# Fitting an antibody to a helical face of a DUF305 protein

A helical surface that mixes nonpolar and polar side chains poses a chemical problem: a binder must cover the oily groups without stranding neighbouring amides and charges, which would otherwise bond to water. The target here, a DUF305 domain-containing protein from Caballeronia, presented such a surface to an antibody Fv. All structures and binding effects described were predicted by computation; none was measured in a laboratory.

Target sequence: MIQGKTNLPYTGDADYDFVAQMTPLYQGAVDVAKVELQYGKDPELRKLAQSMVYSQQAQLNFMRTWLQTHQPAPTSKQ

Starting design: VH: EVKLVESGPELKKPGETVKISCKASGFFSDDDIFNWVKQAPGKGLKWMGWIWVEFGVTTYADDFKGRFAFSLETSASTAYLQINNLKNEDTATYFCARAAFKQQYFDYWGQGTTLTVSS VL: DIVMTQAPATLSVTPGDRVSLSCRASQSVLILLYWYQQKSHESPRLLLKYASIPVSGIPSRFSGSGSGSDFTLTINSVEPEDVGMYYCQNNETMINTFGGGTKLEIK

Structure prediction before any mutation:
């Protein structure tokens, strides 16, 4: 992942780290699918983009809502 | 203020065509997705599908593939539902509902259009 | 497709009662569950988004809970104006699905 790549702090909380890292990946996928819907000409690729873009945005909404209400659990190793 | 105003009641016969309009007042933006919802007399809500303003793409629920068509007139801030080859079972109230793509819940509803199909 | 099952079909109550309306999904929908109220001869209106978050202007007596496949709408103290139909809806997939509804009525 090029555009969303950051030095994300790993917290040791797998749930939090999963959601925090997946959120920018899903946003990128939504953005790419919208470009296909805007400029794409292949009918099968446009069907794919349409079918996935709505569901990926729904899962983004879940992940962002989850992040607003959760903090990483303290790790026992530090 | 965002408001959805649907066209008035329709009386039709089987085999005819109807076109129901849903006009948005206030903002009408690329993020808007217009949903259509059927409610037969005494029955619950049944989602029919949607049309997305930004791309004009549509999705239809399985029961509404074929005789049903969604369209937009963006210059008039209006979404349309067309029903061809009307059947008695099409008698219902038809609601339009707006969902912003980024939010994906129905936060604005039209007042409903009553369609009666009888021979 | 995800099937949404609401219970009970009809709920007859006295004003002031605390009532709970159930919505069950055939598979997990995370928190992507929405509650709507429809009064007689009116269009539906959104009450709660993401299972539990009230929209602006909704009376505080309405609350929501649950995640995954079991959800509850609670009306803490029913008022006569609350009479109507209550629907749950999910959109975890591109397909939007409503439950069959619960009718709330006053004895």
């Amino acid at each position: 992942m090029i555009q969303g790549k950051t030095n994300l702090p790993y917290t040791g909380d797998a749930d939090y780290d999963f959601v925090a890292q997946m959120t920018p990946l899903y946003q990128g996928a939504v953005d790419v699918a919208k470009v296909e819907l805007q400029y794409g000409k292949d009918p099968e690729l446009r069907k794919l983009a349409q079918s996935m873009v709505y569901s990926q945005q729904a899962q983004l909404n879940f992940m962002r809502t989850w992040l607003q209400t959760h903090q990483p659990a303290p790790t026992s190793k530090q | 203020e965002v408001k959805l105003v649907e066209s008035g009641p329709e009386l039709k016969k089987p085999g005819e065509t109807v076109k129901i309009s849903c006009k948005a007042s206030g903002f009408f933006s690329d993020d808007d997705i217009f949903n259509w919802v059927k409610q037969a007399p005494g029955k619950g809500l049944k989602w029919m599908g949607w049309i997305w303003v930004e791309f004009g793409v549509t999705t239809y629920a399985d029961d509404f593939k074929g005789r049903f068509a969604f369209s937009l007139e963006t210059s008039a801030s209006t979404a349309y539902l067309q029903i061809n080859n009307l059947k008695n079972e099409d008698t219902a109230t038809y609601f339009c509902a707006r969902a912003a793509f980024k939010q994906q819940y129905f936060d604005y509803w039209g007042q409903g259009t009553t369609l009666t199909v009888s021979s | 497709d995800i099937v949404m099952t609401q219970a009970p079909a009809t709920l007859s109550v006295t004003p002031g009662d605390r009532v709970s309306l159930s919505c069950r999904a055939s598979q997990s929908v995370l928190i992507l569950l929405y509650w709507y109220q429809q009064k007689s001869h009116e269009s539906p209106r959104l009450l709660l988004k993401y299972a539990s978050i009230p929209v602006s202007g909704i009376p505080s007596r309405f609350s929501g809970s649950g995640s995954g496949s079991d959800f509850t709408l609670t009306i803490n103290s029913v008022e006569p104006e609350d009479v109507g139909m209550y629907y749950c809806q999910n959109n975890e997939t591109m397909i939007n699905t409503f439950g069959g509804g619960t009718k709330l009525e006053i004895k």

Heavy- and light-chain residues are prefixed H: and L:, while target residues have no prefix. Numbering is sequential along each chain, not an antibody scheme.

At the start, the heavy-chain loops covered the target from Val30 to Gln38 and from Gln50 to Asn61, and the light chain extended the interface to Phe62 and Thr65. Each step altered the baseline, the best design so far, and was compared with it.

## 1. H:Lys102Tyr and L:Met94Leu

With H:Lys102Tyr and L:Met94Leu, computed binding fell sharply. The lysine's backbone in CDR-H3 had hydrogen-bonded to Asn61, and the methionine in CDR-L3 had lain against Gln50, Ser51 and Tyr54. No reliable pose remained to show whether the ring or the branched leucine fitted poorly.

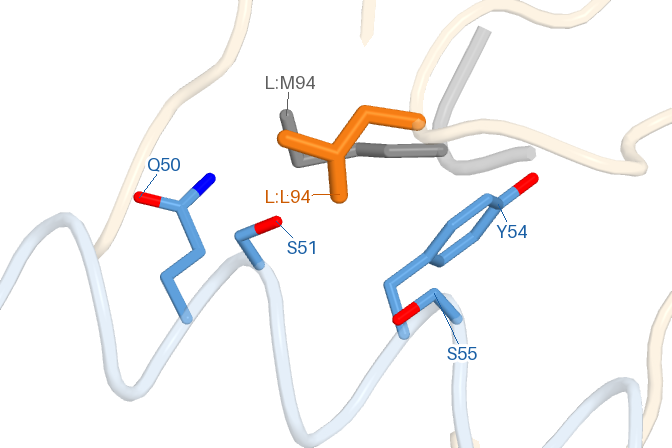
L:Met94Leu beside target Gln50, Ser51, Tyr54 and Ser55, with the old side chain gray, the new one orange and the target blue. The close-ups each come from a single predicted structure, whose polar contacts are dashed; the text goes by what most predictions agree on, which may be fewer bonds.

## 2. H:Phe101Lys and L:Glu92Leu

H:Phe101Lys with L:Glu92Leu came out far behind in the prediction, and the complex became uncertain. The phenylalanine had nestled among Val30, Lys34, Val53 and Gln57, whereas the glutamate only grazed the target. Putting a positive charge into a partly nonpolar patch beside Lys34 was the likelier, though unisolated, cause.

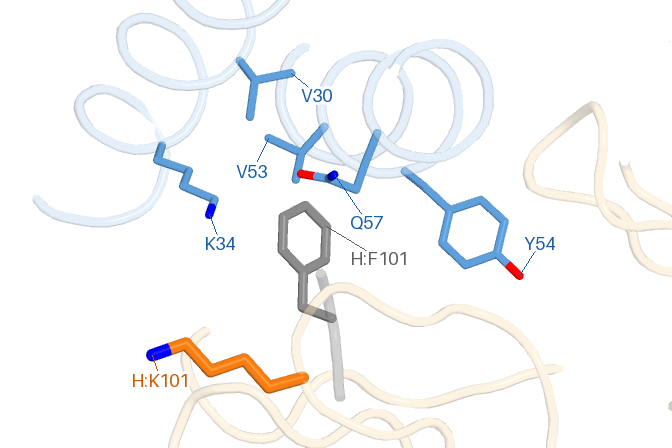
H:Phe101Lys with Val30, Lys34, Val53, Tyr54 and Gln57.

## 3. H:Phe55Ser

H:Phe55Ser was expected to be a weaker binder. The CDR-H2 ring had covered Lys34, Leu37 and Gln38, but serine merely brushed Leu37. This patch apparently rewarded a side chain large enough to shield the leucine and the hydrocarbon stems of its neighbours.

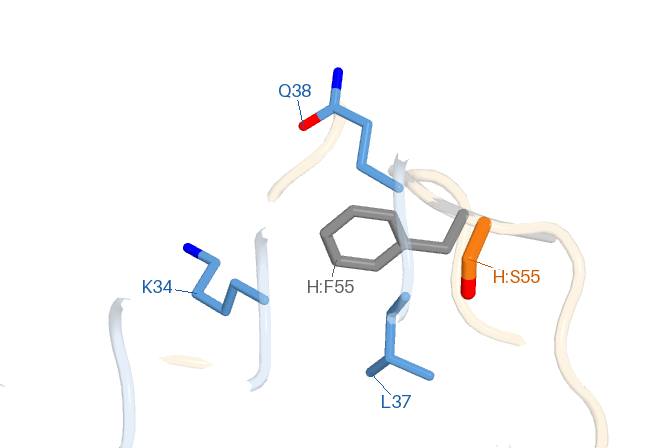
H:Phe55Ser with Lys34, Leu37 and Gln38.

## 4. H:Lys102Ser

Computed binding went up with H:Lys102Ser, which entered the baseline. The backbone kept its hydrogen bond to Asn61 and added one to Gln57. Since these bonds came from the main chain, a small, uncharged side chain may simply have let the loop settle better.

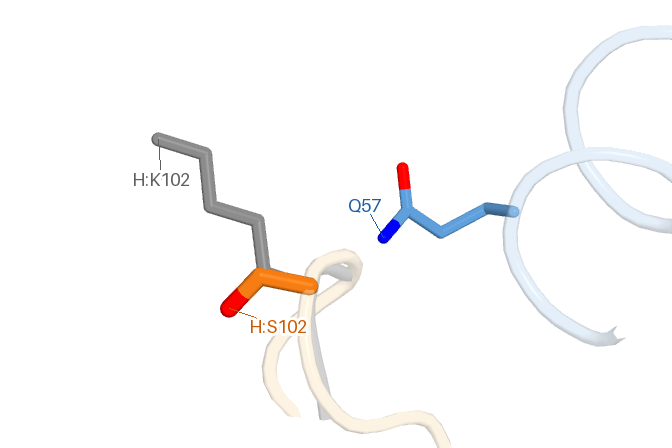
H:Lys102Ser with Gln57.

## 5. H:Ser102Pro, H:Gln103Ile and L:Thr93Arg

Combining H:Ser102Pro, H:Gln103Ile and L:Thr93Arg made binding far less likely, by the model, and left no dependable pose. Both heavy-chain residues had bonded to Asn61 through their backbones, and the threonine had skimmed Tyr54 and Ser55. Proline, rigid and lacking an amide hydrogen, could have disrupted the loop, although either companion change might have contributed.

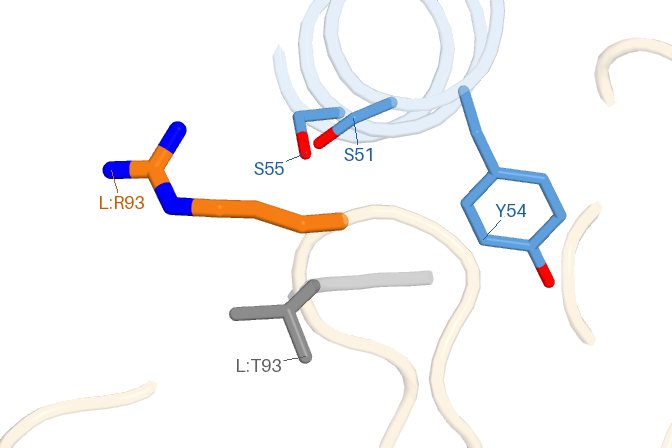
L:Thr93Arg, overlaid on the earlier pose, with Ser51, Tyr54 and Ser55.

## 6. H:Glu54Pro, H:Gln104Asn and L:Asn96Phe

The variant carrying H:Glu54Pro, H:Gln104Asn and L:Asn96Phe fell far behind in the prediction and could not be placed with confidence. H:Gln104 had rested on Tyr54, Gln57 and Ala58, bonding to the helix backbone, and the shorter asparagine may have lacked that reach. The other positions had only grazed Lys34 and Tyr54, but proline's rigidity or phenylalanine's bulk could also have mattered.

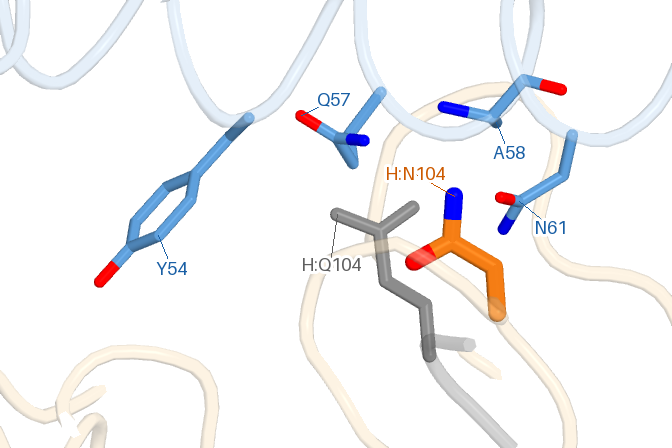
H:Gln104Asn with Tyr54, Gln57, Ala58 and Asn61.

## 7. H:Glu54Gly and L:Asn91Asp

After H:Glu54Gly and L:Asn91Asp, computed binding dropped steeply and no trustworthy pose emerged. The glutamate had scarcely met Lys34, and the asparagine scarcely met Tyr54 and Ala58, so contacts did not explain the loss. A loosened loop or a partly buried charge was conceivable.

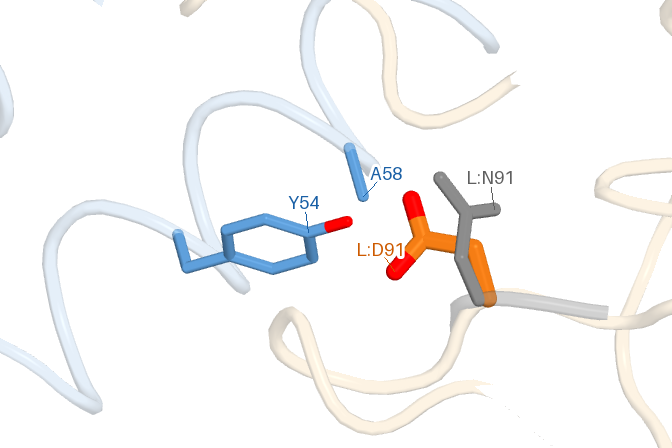
L:Asn91Asp, overlaid on the earlier pose, with Tyr54 and Ala58.

## 8. L:Ile31Phe, L:Tyr50Ser and L:Asn91Arg

L:Ile31Phe, L:Tyr50Ser and L:Asn91Arg together gave a much weaker predicted binder with no settled position. Isoleucine had lain on Phe62 and Thr65, and tyrosine on Asn61. Serine may have uncovered Asn61, or the larger residues may have crowded the helix; the effects were inseparable.

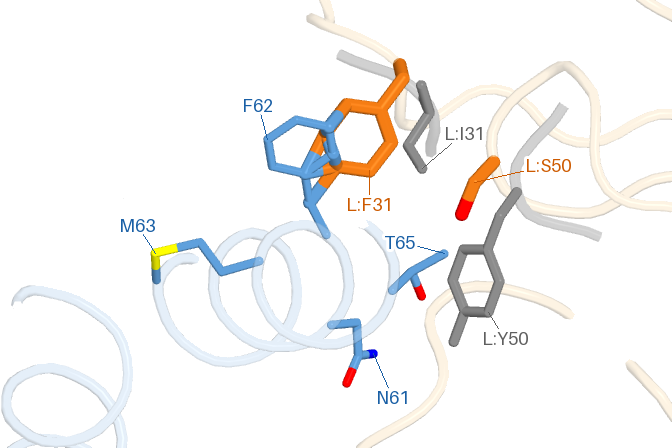
L:Ile31Phe and L:Tyr50Ser with Asn61, Phe62, Met63 and Thr65.

## 9. H:Phe28Leu and H:Phe101Leu

By the model, H:Phe28Leu with H:Phe101Leu was much less likely to bind, and its pose was unreliable. H:Phe28 had made no lasting target contact, while H:Phe101 had spanned Val30, Lys34, Val53, Tyr54 and Gln57. Nonpolar character was perhaps insufficient without a broad ring, though H:Phe28 might have supported its own loop.

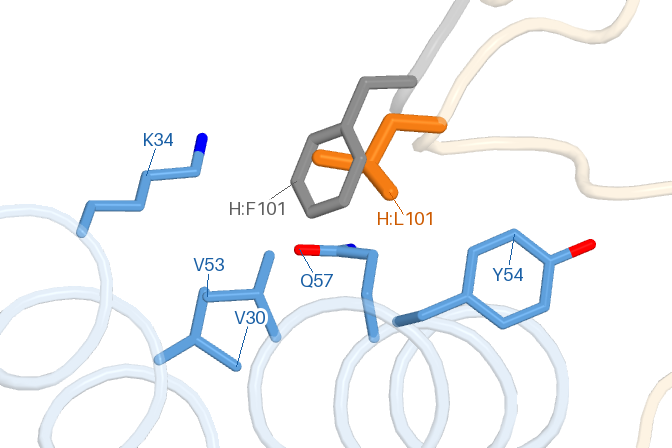
H:Phe101Leu with Val30, Lys34, Val53, Tyr54 and Gln57.

## 10. H:Thr58Val and L:Ile31Leu

Computed binding went down with H:Thr58Val and L:Ile31Leu. Valine preserved the backbone bond to Gln50, and leucine kept Phe62 but released Thr65, which L:Tyr50 took up. H:Ile33 gained contact with Tyr54 as L:Met94 lost it. These exchanges offered no clear explanation.

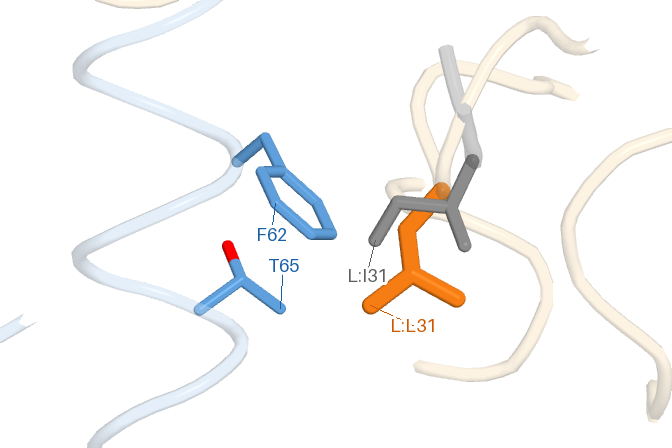
L:Ile31Leu with Phe62 and Thr65.

## 11. H:Glu54Ser, H:Phe55Trp and L:Tyr50Asn

The prediction put H:Glu54Ser, H:Phe55Trp and L:Tyr50Asn far behind the baseline, without a credible pose. Tryptophan may have been too large for phenylalanine's place on Lys34 and Leu37. However, the tyrosine ring against Asn61 and the glutamate near Lys34 were removed at the same time.

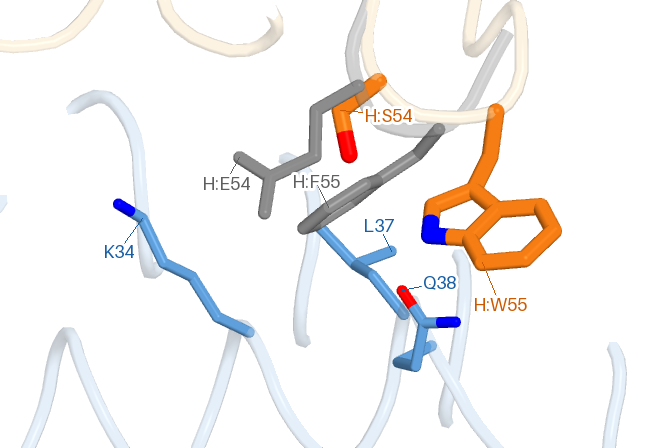
H:Phe55Trp and H:Glu54Ser, overlaid on the earlier pose, with Lys34, Leu37 and Gln38.

## 12. H:Phe55Ile and L:Asn91Gln

H:Phe55Ile with L:Asn91Gln was expected to bind far more weakly, and its placement was uncertain. Branched isoleucine could hardly reproduce a flat ring over Lys34 and Leu37. Yet serine there had cost less, which cast suspicion also on the longer glutamine near Tyr54 and Ala58.

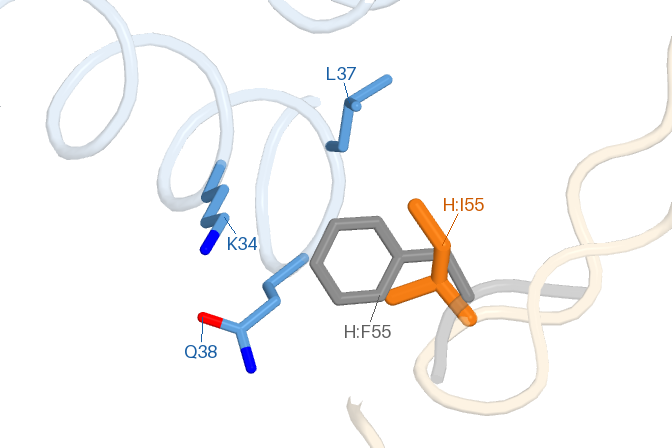
H:Phe55Ile with Lys34, Leu37 and Gln38.

## 13. H:Thr58His and L:Ile31His

The pair H:Thr58His and L:Ile31His came out behind in the prediction. The backbone bond to Gln50 survived, while L:His31 retained Phe62 and Thr65 and hydrogen-bonded to the latter. Packing on Tyr54 also grew, so the contacts did not account for the decline. As in step 10, H:Thr58 had been replaced, hinting at a structural role for its side chain.

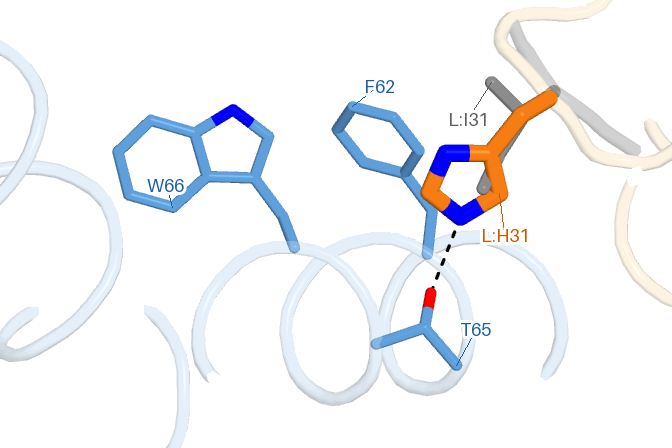
L:Ile31His with Phe62, Thr65 and Trp66.

## 14. H:Gln104Leu, L:Ile31Thr and L:Met94Glu

H:Gln104Leu, L:Ile31Thr and L:Met94Glu raised computed binding, and all were carried forward. Leucine gave up glutamine's hydrogen bonds but still lay on Tyr54, Gln57 and Ala58, plausibly suiting the ring and methyl group there. Threonine kept Phe62, leaving Thr65 to L:Tyr50, and glutamate kept Ser51 and Tyr54 but not Gln50.

Tyr54 also gained packing from L:Asn91 and a hydrogen bond from L:Asn96, while H:Ser102 lost its bond to Gln57. A closer enclosure of Tyr54 may have driven the gain, but no single change could be credited.

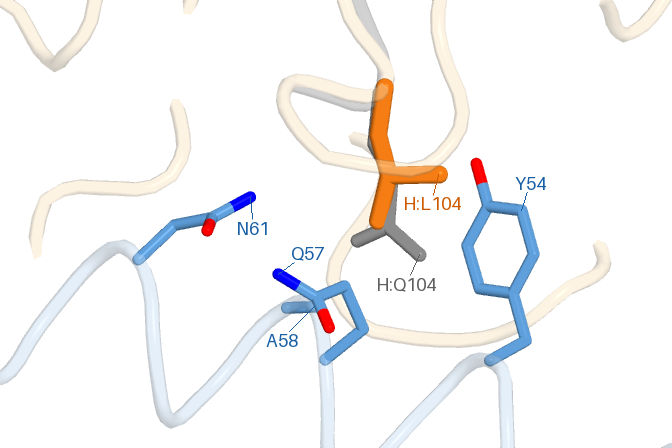
H:Gln104Leu with Tyr54, Gln57, Ala58 and Asn61.

## 15. L:Leu32Asn

L:Leu32Asn left computed binding essentially level, and the baseline stood. In CDR-L1, asparagine stayed against Ala58 and bonded to its backbone but lost Phe62. H:Ser102 recovered Gln57 as L:Tyr50 left Thr65. Polar gains seemed to offset the lost packing.

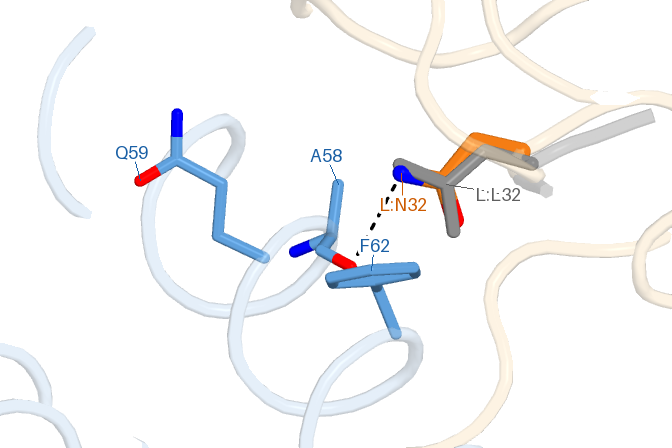
L:Leu32Asn with Ala58, Gln59 and Phe62.

## 16. L:Thr31Leu, L:Leu32Phe and L:Glu92Leu

With L:Thr31Leu, L:Leu32Phe and L:Glu92Leu, the design was less likely to bind, by the model. L:Leu31 stayed on Phe62 and L:Leu92 remained marginal, but the new ring lay on Ala58 and Gln59 instead of Ala58 and Phe62. L:Leu30 also lost Phe62, and L:Tyr50 shifted there from Asn61. Added bulk may have displaced the light-chain loops, outweighing new heavy-chain contacts with Leu37 and Asn61.

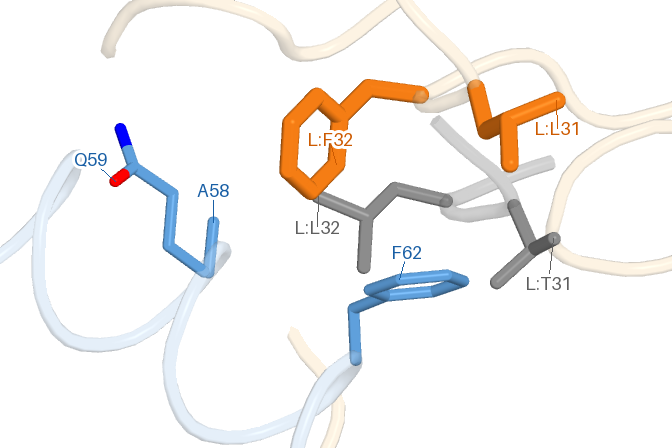
L:Leu32Phe and L:Thr31Leu with Ala58, Gln59 and Phe62.

## 17. H:Phe55Leu, H:Phe101Ile and L:Leu30Ile

Computed binding plunged with H:Phe55Leu, H:Phe101Ile and L:Leu30Ile, and no convincing pose was found. Both rings flanking Lys34 had become smaller aliphatic groups, and a residue touching Phe62 had changed shape. Losing the rings was the probable cause, though it was not isolated.

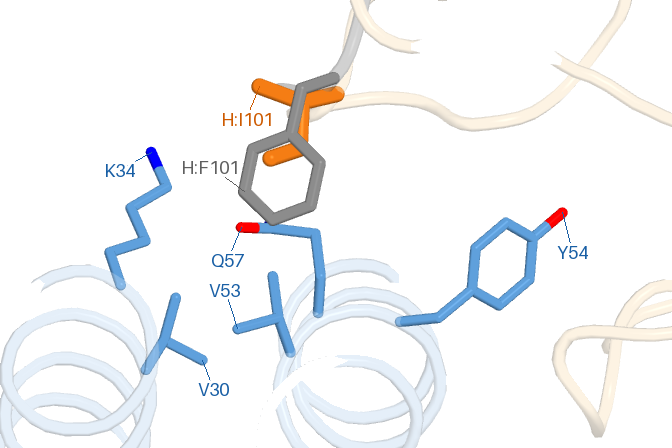
H:Phe101Ile with Val30, Lys34, Val53, Tyr54 and Gln57.

## 18. H:Gln103Glu and L:Glu92Val

H:Gln103Glu with L:Glu92Val was expected to be a stronger binder and became the baseline. Glutamate kept the backbone bond to Asn61, and valine, like its predecessor, only brushed Ser55 and Ala58. Nearby, H:Ser102 regained its bond to Gln57 and L:Tyr50 formed one to Asn61. The benefit was probably indirect and could not be assigned to either change.

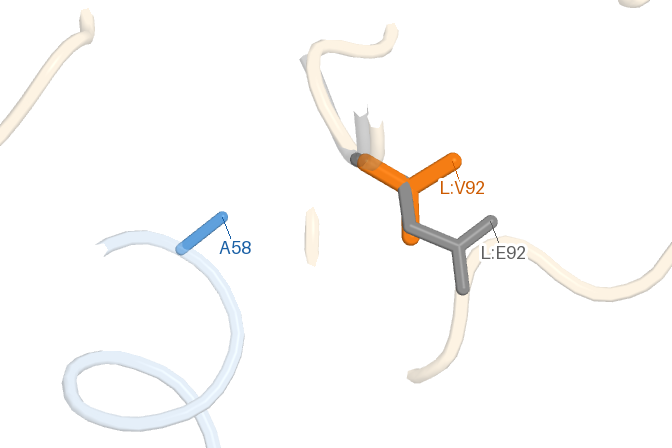
L:Glu92Val with Ala58.

## The final design and what the target wanted

The best design came from step 18 and finished far ahead of the start in the prediction, with a confidently modelled interface. It carried H:Lys102Ser, H:Gln103Glu, H:Gln104Leu, L:Ile31Thr, L:Glu92Val and L:Met94Glu.

Final design: VH: EVKLVESGPELKKPGETVKISCKASGFFSDDDIFNWVKQAPGKGLKWMGWIWVEFGVTTYADDFKGRFAFSLETSASTAYLQINNLKNEDTATYFCARAAFSELYFDYWGQGTTLTVSS VL: DIVMTQAPATLSVTPGDRVSLSCRASQSVLTLLYWYQQKSHESPRLLLKYASIPVSGIPSRFSGSGSGSDFTLTINSVEPEDVGMYYCQNNVTEINTFGGGTKLEIK

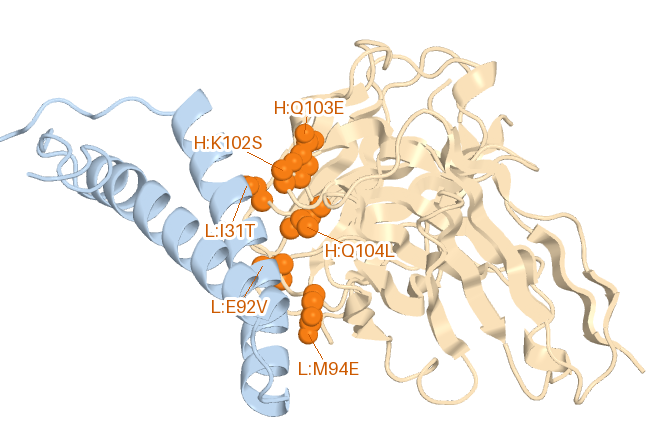
The final complex, with the target pale blue, the binder pale orange and side chains differing from the start as orange spheres.

The predictions favored phenylalanine at H:55 and H:101, covering Lys34 and the nonpolar Val30, Leu37 and Val53, although only H:55 was tested alone. Around Tyr54 they favored H:Leu104 together with H:Trp50 and the polar L:Asn91, L:Glu94 and L:Asn96. Gln50 bonded to the H:Thr58 backbone and to H:Thr59. Gln57 and Asn61 were met by the CDR-H3 backbone, with small serine preferred to lysine at H:102 and L:Tyr50 also bonding to Asn61. Near Phe62, modest side chains at L:30 to L:32 sufficed, with leucine or asparagine accepted at L:32.

The predictions disfavored variants that put proline into the loops, added bulk to CDR-L1, or replaced either phenylalanine, H:Thr58, L:Tyr50 or L:Asn91. Most of these warnings came from combined changes, so they marked positions to treat cautiously rather than individual prohibitions.